Design review of a minibinder against an Actinomycetes MFS transporter

The target is an Actinomycetes transporter of the major facilitator superfamily (MFS), and the sequence used here may be only one domain of it.

Target sequence: MWLTVLLASLAGIMGANAVPHFVKGMVGEQFPNVWGNSALRNAVAGTLGLALAAMIGYWADFGAHTLAGIAGASVGALAMAVFHGLRGAYRLNTALGLPNPL

Starting design, a helical minibinder of 91 residues: NLLAEVIALAKKLIALIKELIENDKEESALERQLDALIENDPENKGRRAELEAQIAATIDEGQPIVLAIVDIASNLFTTTIEYPEEERKKQ

The predicted pose of the binder on its target:
Amino acid sequence: MWLTVLLASLAGIMGANAVPHFVKGMVGEQFPNVWGNSALRNAVAGTLGLALAAMIGYWADFGAHTLAGIAGASVGALAMAVFHGLRGAYRLNTALGLPNPL
Amino acid sequence: NLLAEVIALAKKLIALIKELIENDKEESALERQLDALIENDPENKGRRAELEAQIAATIDEGQPIVLAIVDIASNLFTTTIEYPEEERKKQ
């Protein structure tokens, strides 16, 4: 059970983090990214994040503990959504001495 | 030494993940035994209750492992993110 919770939570974190990068990149906009803030770099980072989230979700084996998996993924996604809602990506780039888009 | 600290935390994290995988294997084996029991057979009532108790105990054993993993991962993340900031502050 707890392995499913851990992996599903990680998948939720990874997937939710990928969403702003993926969306901003796809529409040709910049977003704070440690790789660089360009739309293309965000689109690539978002795609890789979504792929990794899917792989981790597969390894979590939601079939074995469905409710635990859904709960884990939901908590992980919510934590990341709150981080981004508080301008977490901008705060992180600032803390690392990296530029932010306006 | 920051590198030695990161390596030590990573080794602890790997060991804990291995323990969680073994805990998950034990739980899955008990769940398969429970699933193999014929439903609504009165002779299985005692065995079903015993397997359910063993599964619950195995889940309880997994909880401190998961909490230790989260704690070590937080320390590893904080250590690797704070390193560049500490270098800037020393200047």

The site on the target is largely hydrophobic. It takes in Met1 and the helical residues Trp2, Leu3, Val5 and Leu6 at the N-terminus, His65 in a loop, and a stretch from Leu92 to Leu98 near the C-terminus. All structures and effects on binding described here are computed, and none has been tested by experiment. Mutations are always in the binder, and each round is built on and compared with the best design so far.

Round 1 makes Pro84Ile, and the predicted result is a gain in affinity. Pro84, in the binder's second helix, has no steady contact with the target, whereas isoleucine rests against target Leu96. Binder Leu20 also picks up target Leu6, and binder Arg88 meets target Gly97. The benefit probably comes from the added hydrophobic contact, and perhaps from removing a proline, which interrupts helical hydrogen bonding. Ile84 is carried forward.

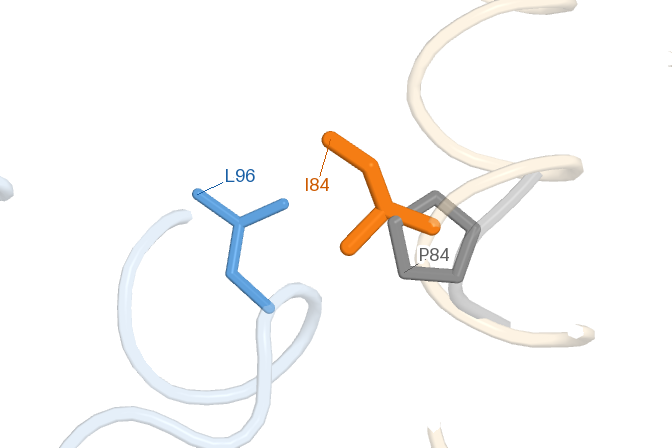
Pro84Ile beside target Leu96, with the old side chain in gray, the new one in orange and the target in blue. Dashes in these pictures mark polar contacts in a single prediction; only those that persist from model to model count as bonds in the text.

Should the binder carry Asp24Tyr/Gln63Ile, as in round 2, its affinity is expected to fall sharply. Asp24 in the first helix lies against target Leu3, and Gln63 in the second against target Trp2. The variant cannot be placed on the target with confidence, so there are no new contacts to read. Tyrosine may be too bulky at position 24, but the mutations cannot be judged separately. Neither is kept.

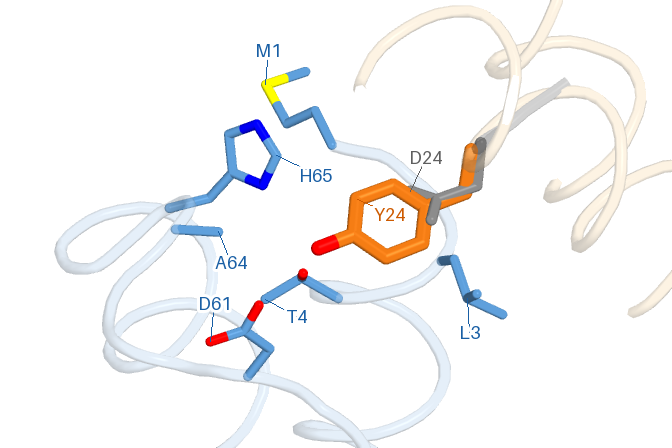
Asp24Tyr laid onto the earlier design's pose, among target Met1, Leu3, Thr4, Asp61, Ala64 and His65.

What Glu27Asp does to modelled binding in round 3 is weaken it greatly. From the first helix, Glu27 lies against target Met1 and hydrogen bonds to both its backbone and target His65. Aspartate keeps only the backbone bond. Since the charge is unchanged, the likely cause is reach: a side chain one methylene shorter no longer spans these parts of the target. Glu27 stays.

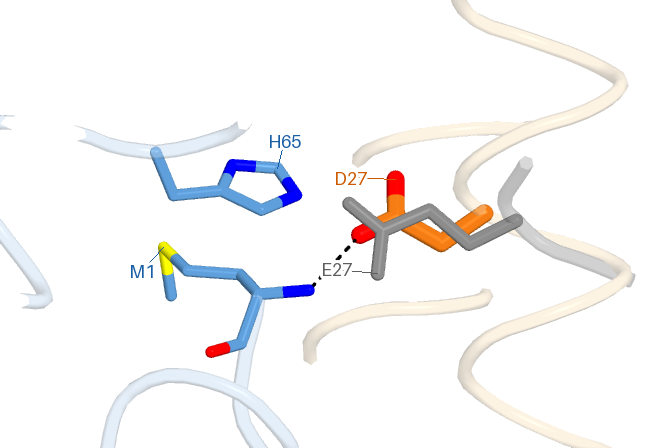
Glu27Asp with target Met1 and His65.

Under Gln63Phe, in round 4, interaction with the target is predicted to be disfavoured. Phenylalanine sits against target Trp2 just as glutamine does, so the contacts do not explain the loss. Setting an aromatic ring beside a tryptophan evidently does not guarantee a better interface, and the mutation is dropped.

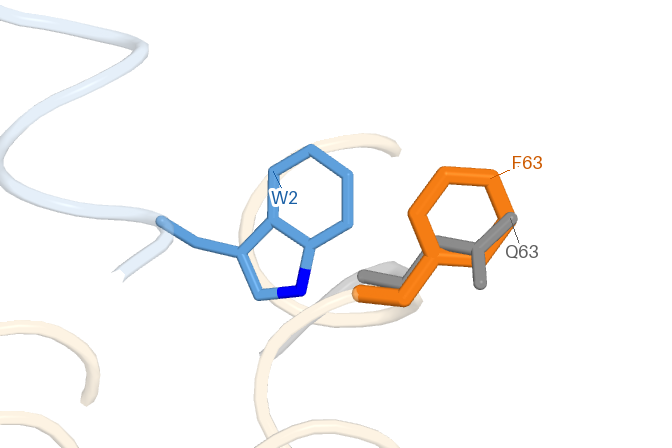
Gln63Phe beside target Trp2.

Round 5 makes Leu20Tyr/Arg88Lys, for a large computed loss in affinity. Leu20 in the first helix nestles among target Trp2, Leu3 and Leu6, while Arg88, late in the second, leans on target Leu96 and Gly97. No reliable pose emerges for the variant. A large ring with a polar hydroxyl may fit poorly in the leucine's place, though lysine could also contribute. Both are set aside.

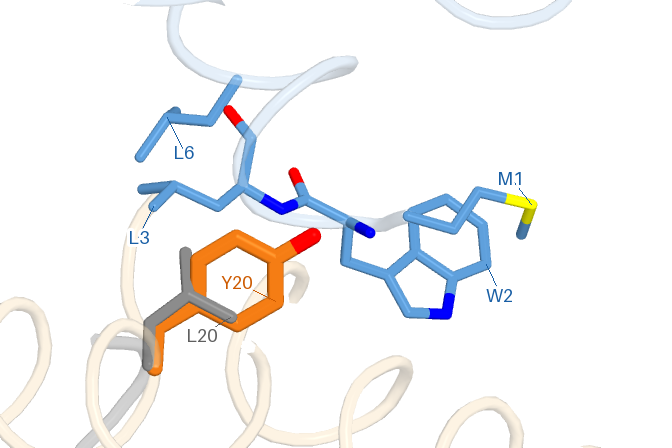
Leu20Tyr laid onto the earlier design's pose, with target Met1, Trp2, Leu3 and Leu6.

If the binder carries Asp24Ser/Glu31Arg, as in round 6, its predicted affinity drops steeply. The mutations replace first-helix acids that touch target Leu3 and hydrogen bond to target His65, respectively, and the variant's position on the target is uncertain. Removing negative charge here and adding a long, positive side chain may disturb the arrangement around that histidine. Neither mutation is isolated, and neither is kept.

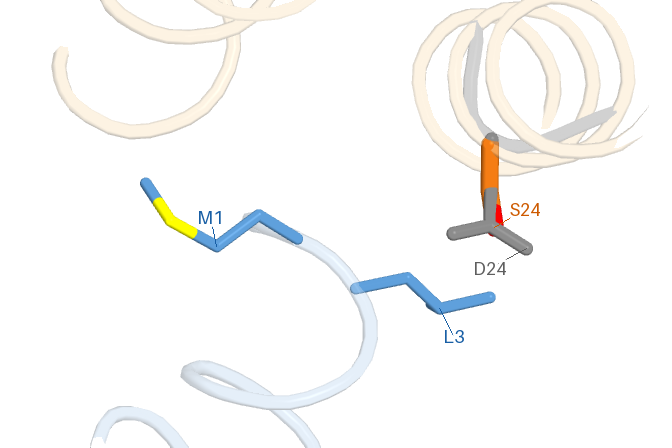
Asp24Ser laid onto the earlier design's pose, near target Met1 and Leu3.

In round 7, the modelled effect of Ile59Ala is to weaken binding. Ile59, in the second helix, presses against target Met1 and forms a backbone hydrogen bond with target Trp2. Alanine preserves the bond but loses the methionine contact, which suggests that the larger hydrophobic side chain matters in its own right. Ile59 is retained.

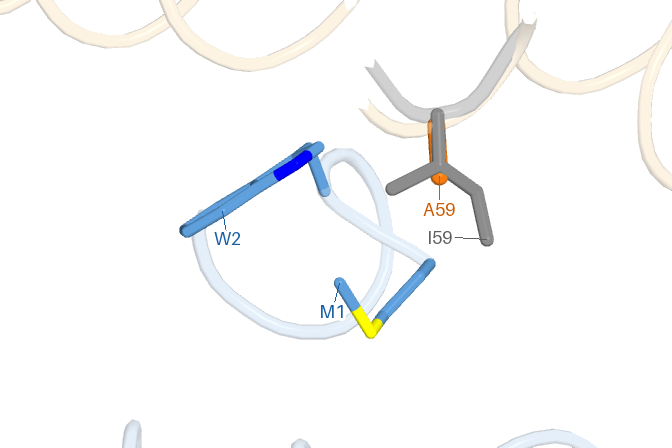
Ile59Ala with target Met1 and Trp2.

With Glu27Asp/Gln63His/Glu85Val, in round 8, the interaction is expected to be strongly disfavoured. Asp27 again holds only the backbone of target Met1. His63 stays against target Trp2, which binder Ile59 now also packs against, and Val85 in the second helix merely grazes target Ala95 and Leu96, much as glutamate grazes Ala95. Given round 3, Glu27Asp could account for the loss by itself. All are discarded.

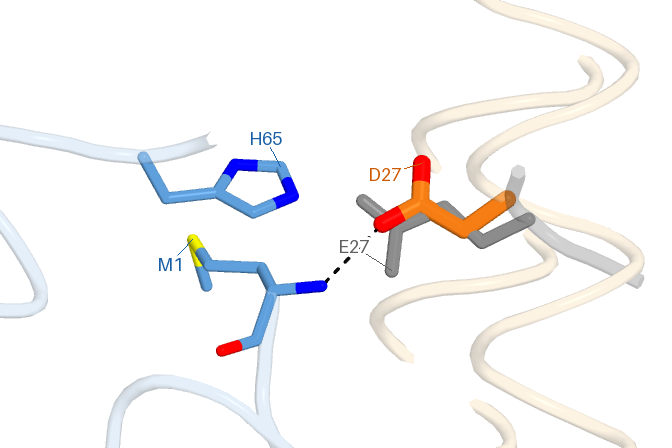
Glu27Asp in the round 8 variant, with target Met1 and His65.

Round 9 makes Ile59Lys, and the prediction is a loss in affinity. Isoleucine's packing against target Met1 and its backbone bond to target Trp2 both disappear, lysine finds no lasting partner, and the binder adopts a different pose. As with alanine, a plausible reading is that the methionine is better served by a substantial nonpolar neighbour. The lysine is not kept.

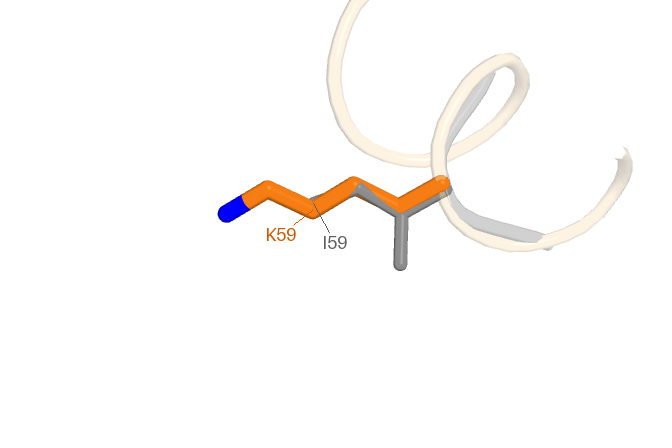
Ile59Lys with the old binder laid onto the new pose, where no target residue is close enough to draw.

Should the binder carry Gln63Arg, as in round 10, its affinity is predicted to hold about steady. Arginine lies against target Trp2 as glutamine does. Both have a flexible stretch of methylenes that can rest on an indole ring, which may be why this exchange is tolerated better than phenylalanine. With no clear gain, Gln63 remains.

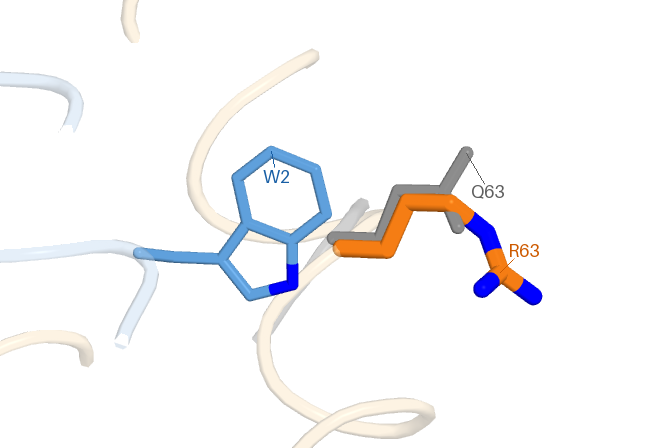
Gln63Arg beside target Trp2.

What Glu31Asp/Gln63Phe/Arg88Glu does in round 11 is weaken computed binding severely. The shorter Asp31 loses the hydrogen bond to target His65, and Phe63 stays on target Trp2. Glu88 only brushes target Leu96, where arginine packs against both Leu96 and Gly97. Gln63Phe alone costs less, so the contacts lost at positions 31 and 88 probably add to the damage, in unknown shares. None is kept.

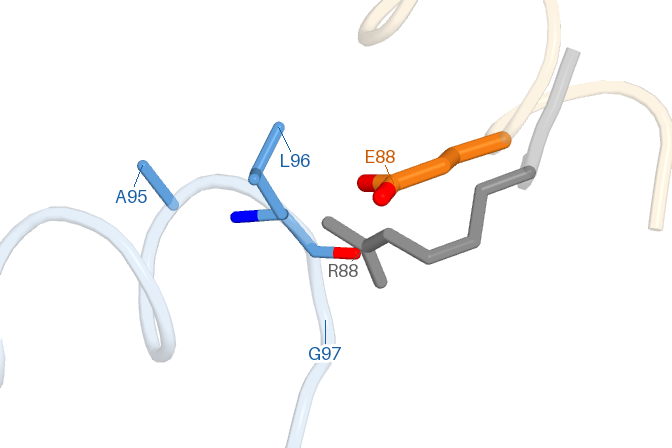
Arg88Glu with target Ala95, Leu96 and Gly97.

Under Gly62Glu, in round 12, the modelled interaction is heavily disfavoured. Gly62 in the second helix scarcely reaches target Trp2, whereas glutamate packs against it and hydrogen bonds to the backbone of target Met1 and Trp2. However, binder Leu20 loses its hold on target Trp2 and Leu6. The new side chain seems to make its polar contacts at the expense of more valuable hydrophobic packing, and glycine stays.

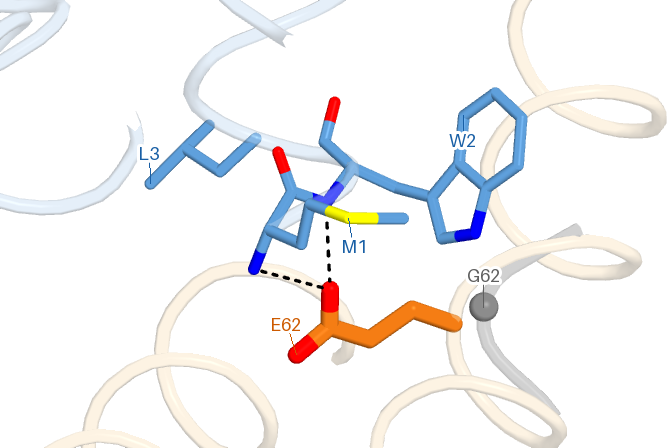
Gly62Glu with target Met1, Trp2 and Leu3.

Round 13 makes Leu20Thr/Glu27Tyr, with a large predicted loss in affinity. The variant has no dependable pose, so any explanation rests on the earlier contacts. Threonine is smaller and more polar than the leucine that meets target Trp2, Leu3 and Leu6, and tyrosine lacks the carboxylate that links target Met1 and His65. Either could be responsible, and both are dropped.

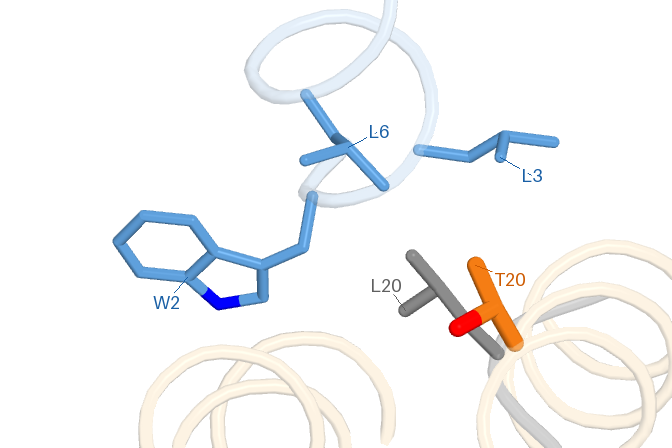
Leu20Thr laid onto the earlier design's pose, with target Trp2, Leu3 and Leu6.

If the binder carries Leu20Trp/Glu31Thr/Ile69Trp, as in round 14, its expected affinity falls a long way. Leu20 and the second helix's Ile69 both touch target Leu6, so tryptophans at both positions may crowd the same spot. Threonine also removes the carboxylate that bonds to target His65. These remain guesses, because the variant cannot be positioned reliably. The best design so far still carries only Pro84Ile.

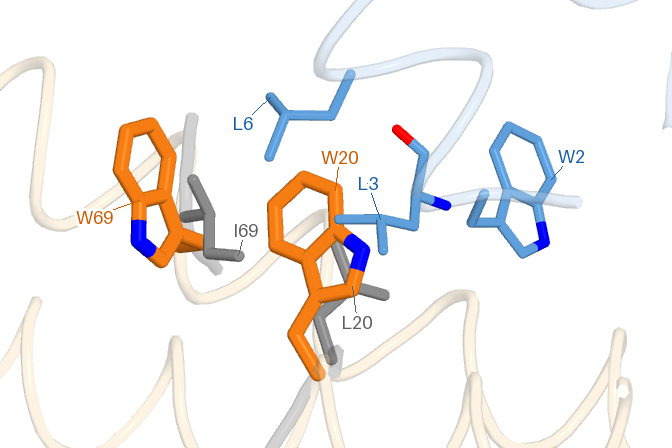
Leu20Trp/Ile69Trp laid onto the earlier design's pose, with target Trp2, Leu3 and Leu6.

In round 15, the predicted effect of Leu20Met/Glu85Gln is to strengthen binding. Methionine, flexible and close to leucine in size, keeps the contacts with target Trp2, Leu3 and Leu6. Gln85 hydrogen bonds to the backbone of target Ala95, which glutamate hardly touches. An amide can donate a hydrogen bond to a backbone carbonyl and a carboxylate cannot, which offers a possible reason for the gain, although neither mutation is tested alone. Both are carried forward.

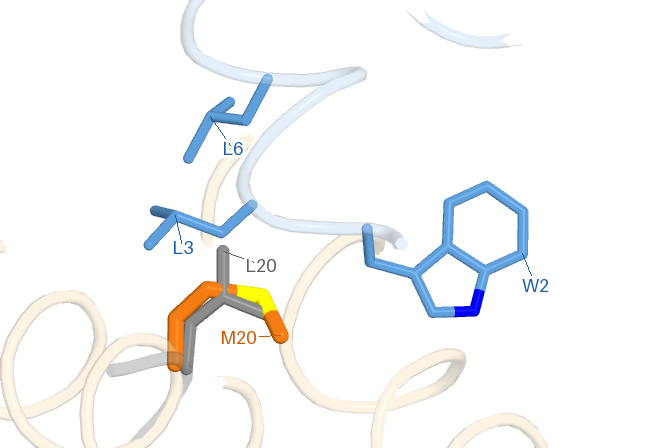
Leu20Met among target Trp2, Leu3 and Leu6.

With Met20Leu/Gln63Leu/Val66Phe, in round 16, the computed interaction is favoured. Position 20 returns to leucine with the same partners, and Leu63 takes over glutamine's contact with target Trp2. In the second helix, Phe66 keeps valine's contacts with target Trp2 and Leu6 and extends to Val5, while binder Ile21 now meets target Leu3. Fuller nonpolar coverage of the target's first helix may explain the gain, but the credit belongs to the set. This becomes the best design so far.

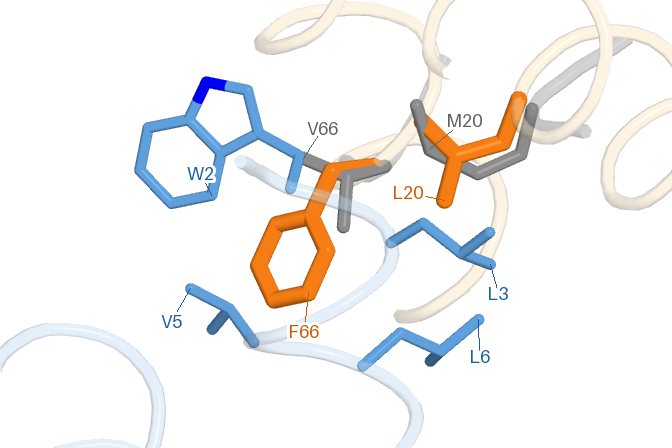
Met20Leu/Val66Phe with target Trp2, Leu3, Val5 and Leu6.

Round 17 makes Ile21Val/Glu27Ala, and the modelled result is a large loss in affinity. The binder sits differently: position 21 leaves target Leu3 for target Leu86, and Ala27 only skims target Arg87, with the links to target Met1 and His65 gone. This fits the idea that Glu27 helps fix the pose, though the smaller valine may share the responsibility. Neither is kept.

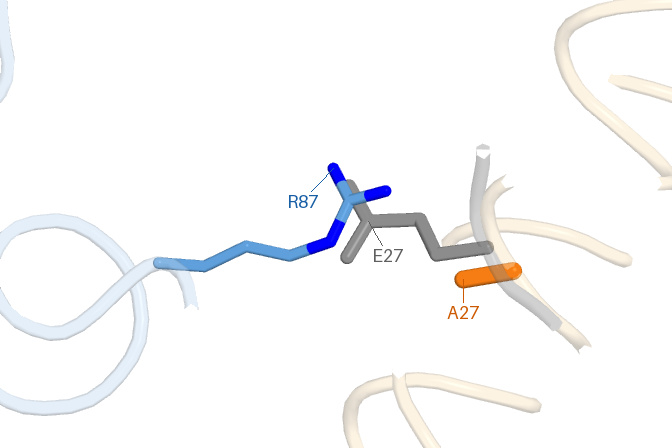
Glu27Ala near target Arg87, with the old binder laid onto the new pose.

Should the binder carry Ser28Asn/Thr58Ile/Gln85Asp, as in round 18, its affinity is expected to fall. Positions 28 and 58, in the first and second helices, have no steady target contact before or after. Asp85 gives up glutamine's backbone bond to target Ala95 and most of its packing there, and binder Ile81 and Arg88 lose, respectively, their packing and backbone bond with target Leu96. A short acid probably suits this helix end poorly, although indirect effects of the other mutations are possible. The set is dropped.

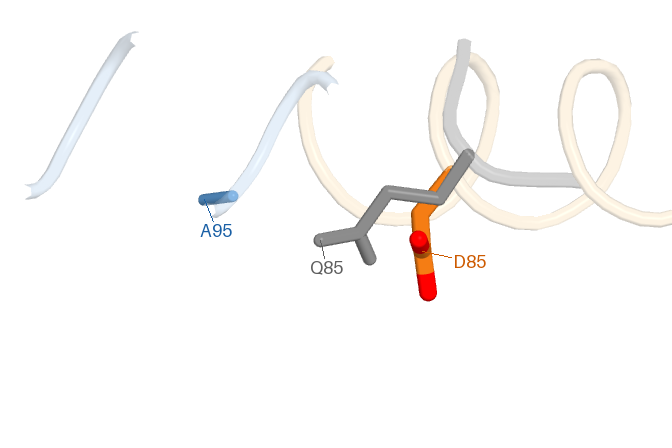
Gln85Asp beside target Ala95.

What Glu27Asp/Ile84Gly does to predicted binding in round 19 is weaken it greatly. Asp27 once more keeps the backbone bond to target Met1 but loses the packing there and the bond to target His65. Gly84 gives up the contact with target Leu96 and may also loosen the helix. Glu27Asp is very costly alone, so glycine's share is unclear. Neither is kept.

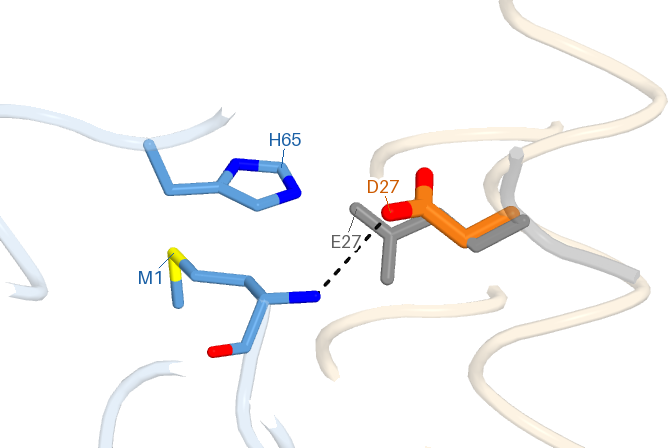
Glu27Asp in the round 19 variant, with target Met1 and His65.

The best design overall is that of round 16, which differs from the start by Gln63Leu/Val66Phe/Pro84Ile/Glu85Gln. It is predicted to bind far better than the starting design, and its interface is modelled with confidence.

Final sequence: NLLAEVIALAKKLIALIKELIENDKEESALERQLDALIENDPENKGRRAELEAQIAATIDEGLPIFLAIVDIASNLFTTTIEYIQEERKKQ

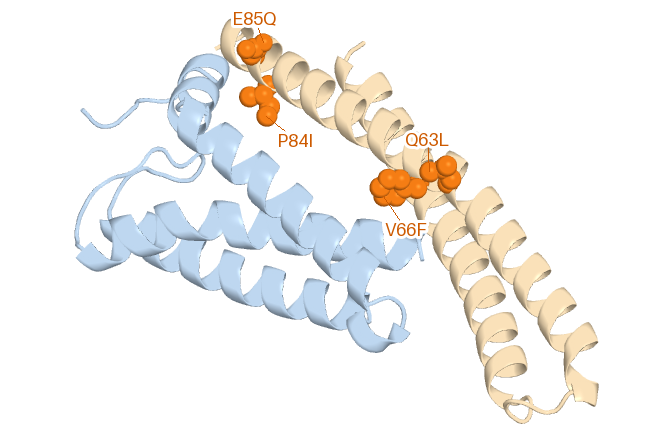
The whole final complex, with the target in pale blue, the binder in pale orange and the side chains that differ from the start as orange spheres.

For this target, the predictions favour a binder that surrounds the N-terminal helix with well-fitted nonpolar side chains. Binder position 20 suits leucine or methionine against target Trp2, Leu3 and Leu6, and position 59 suits isoleucine against target Met1. Binder Ile21, Asp24, Leu63, Phe66 and Ile69 complete this surface, with some latitude at position 63. Beside it, the predictions favour glutamate at binder position 27, long enough to link target Met1 and His65, and, on less direct evidence, at position 31. At the target's C-terminal patch, they favour binder Ile81 and Ile84 against target Leu96, with hydrogen bond donors, binder Gln85 and Arg88, facing the backbone of target Ala95 and Leu96.

The single mutations that the predictions argue against are shortening binder Glu27, putting alanine or lysine at 59, replacing Gly62 with glutamate, and placing phenylalanine at 63. Aromatics or threonine at 20, acids at 85 or 88, and replacements for Asp24 or Glu31 also look unpromising, though they are seen only in combination. A new contact appears worth having only when the existing packing and the link between target Met1 and His65 survive it.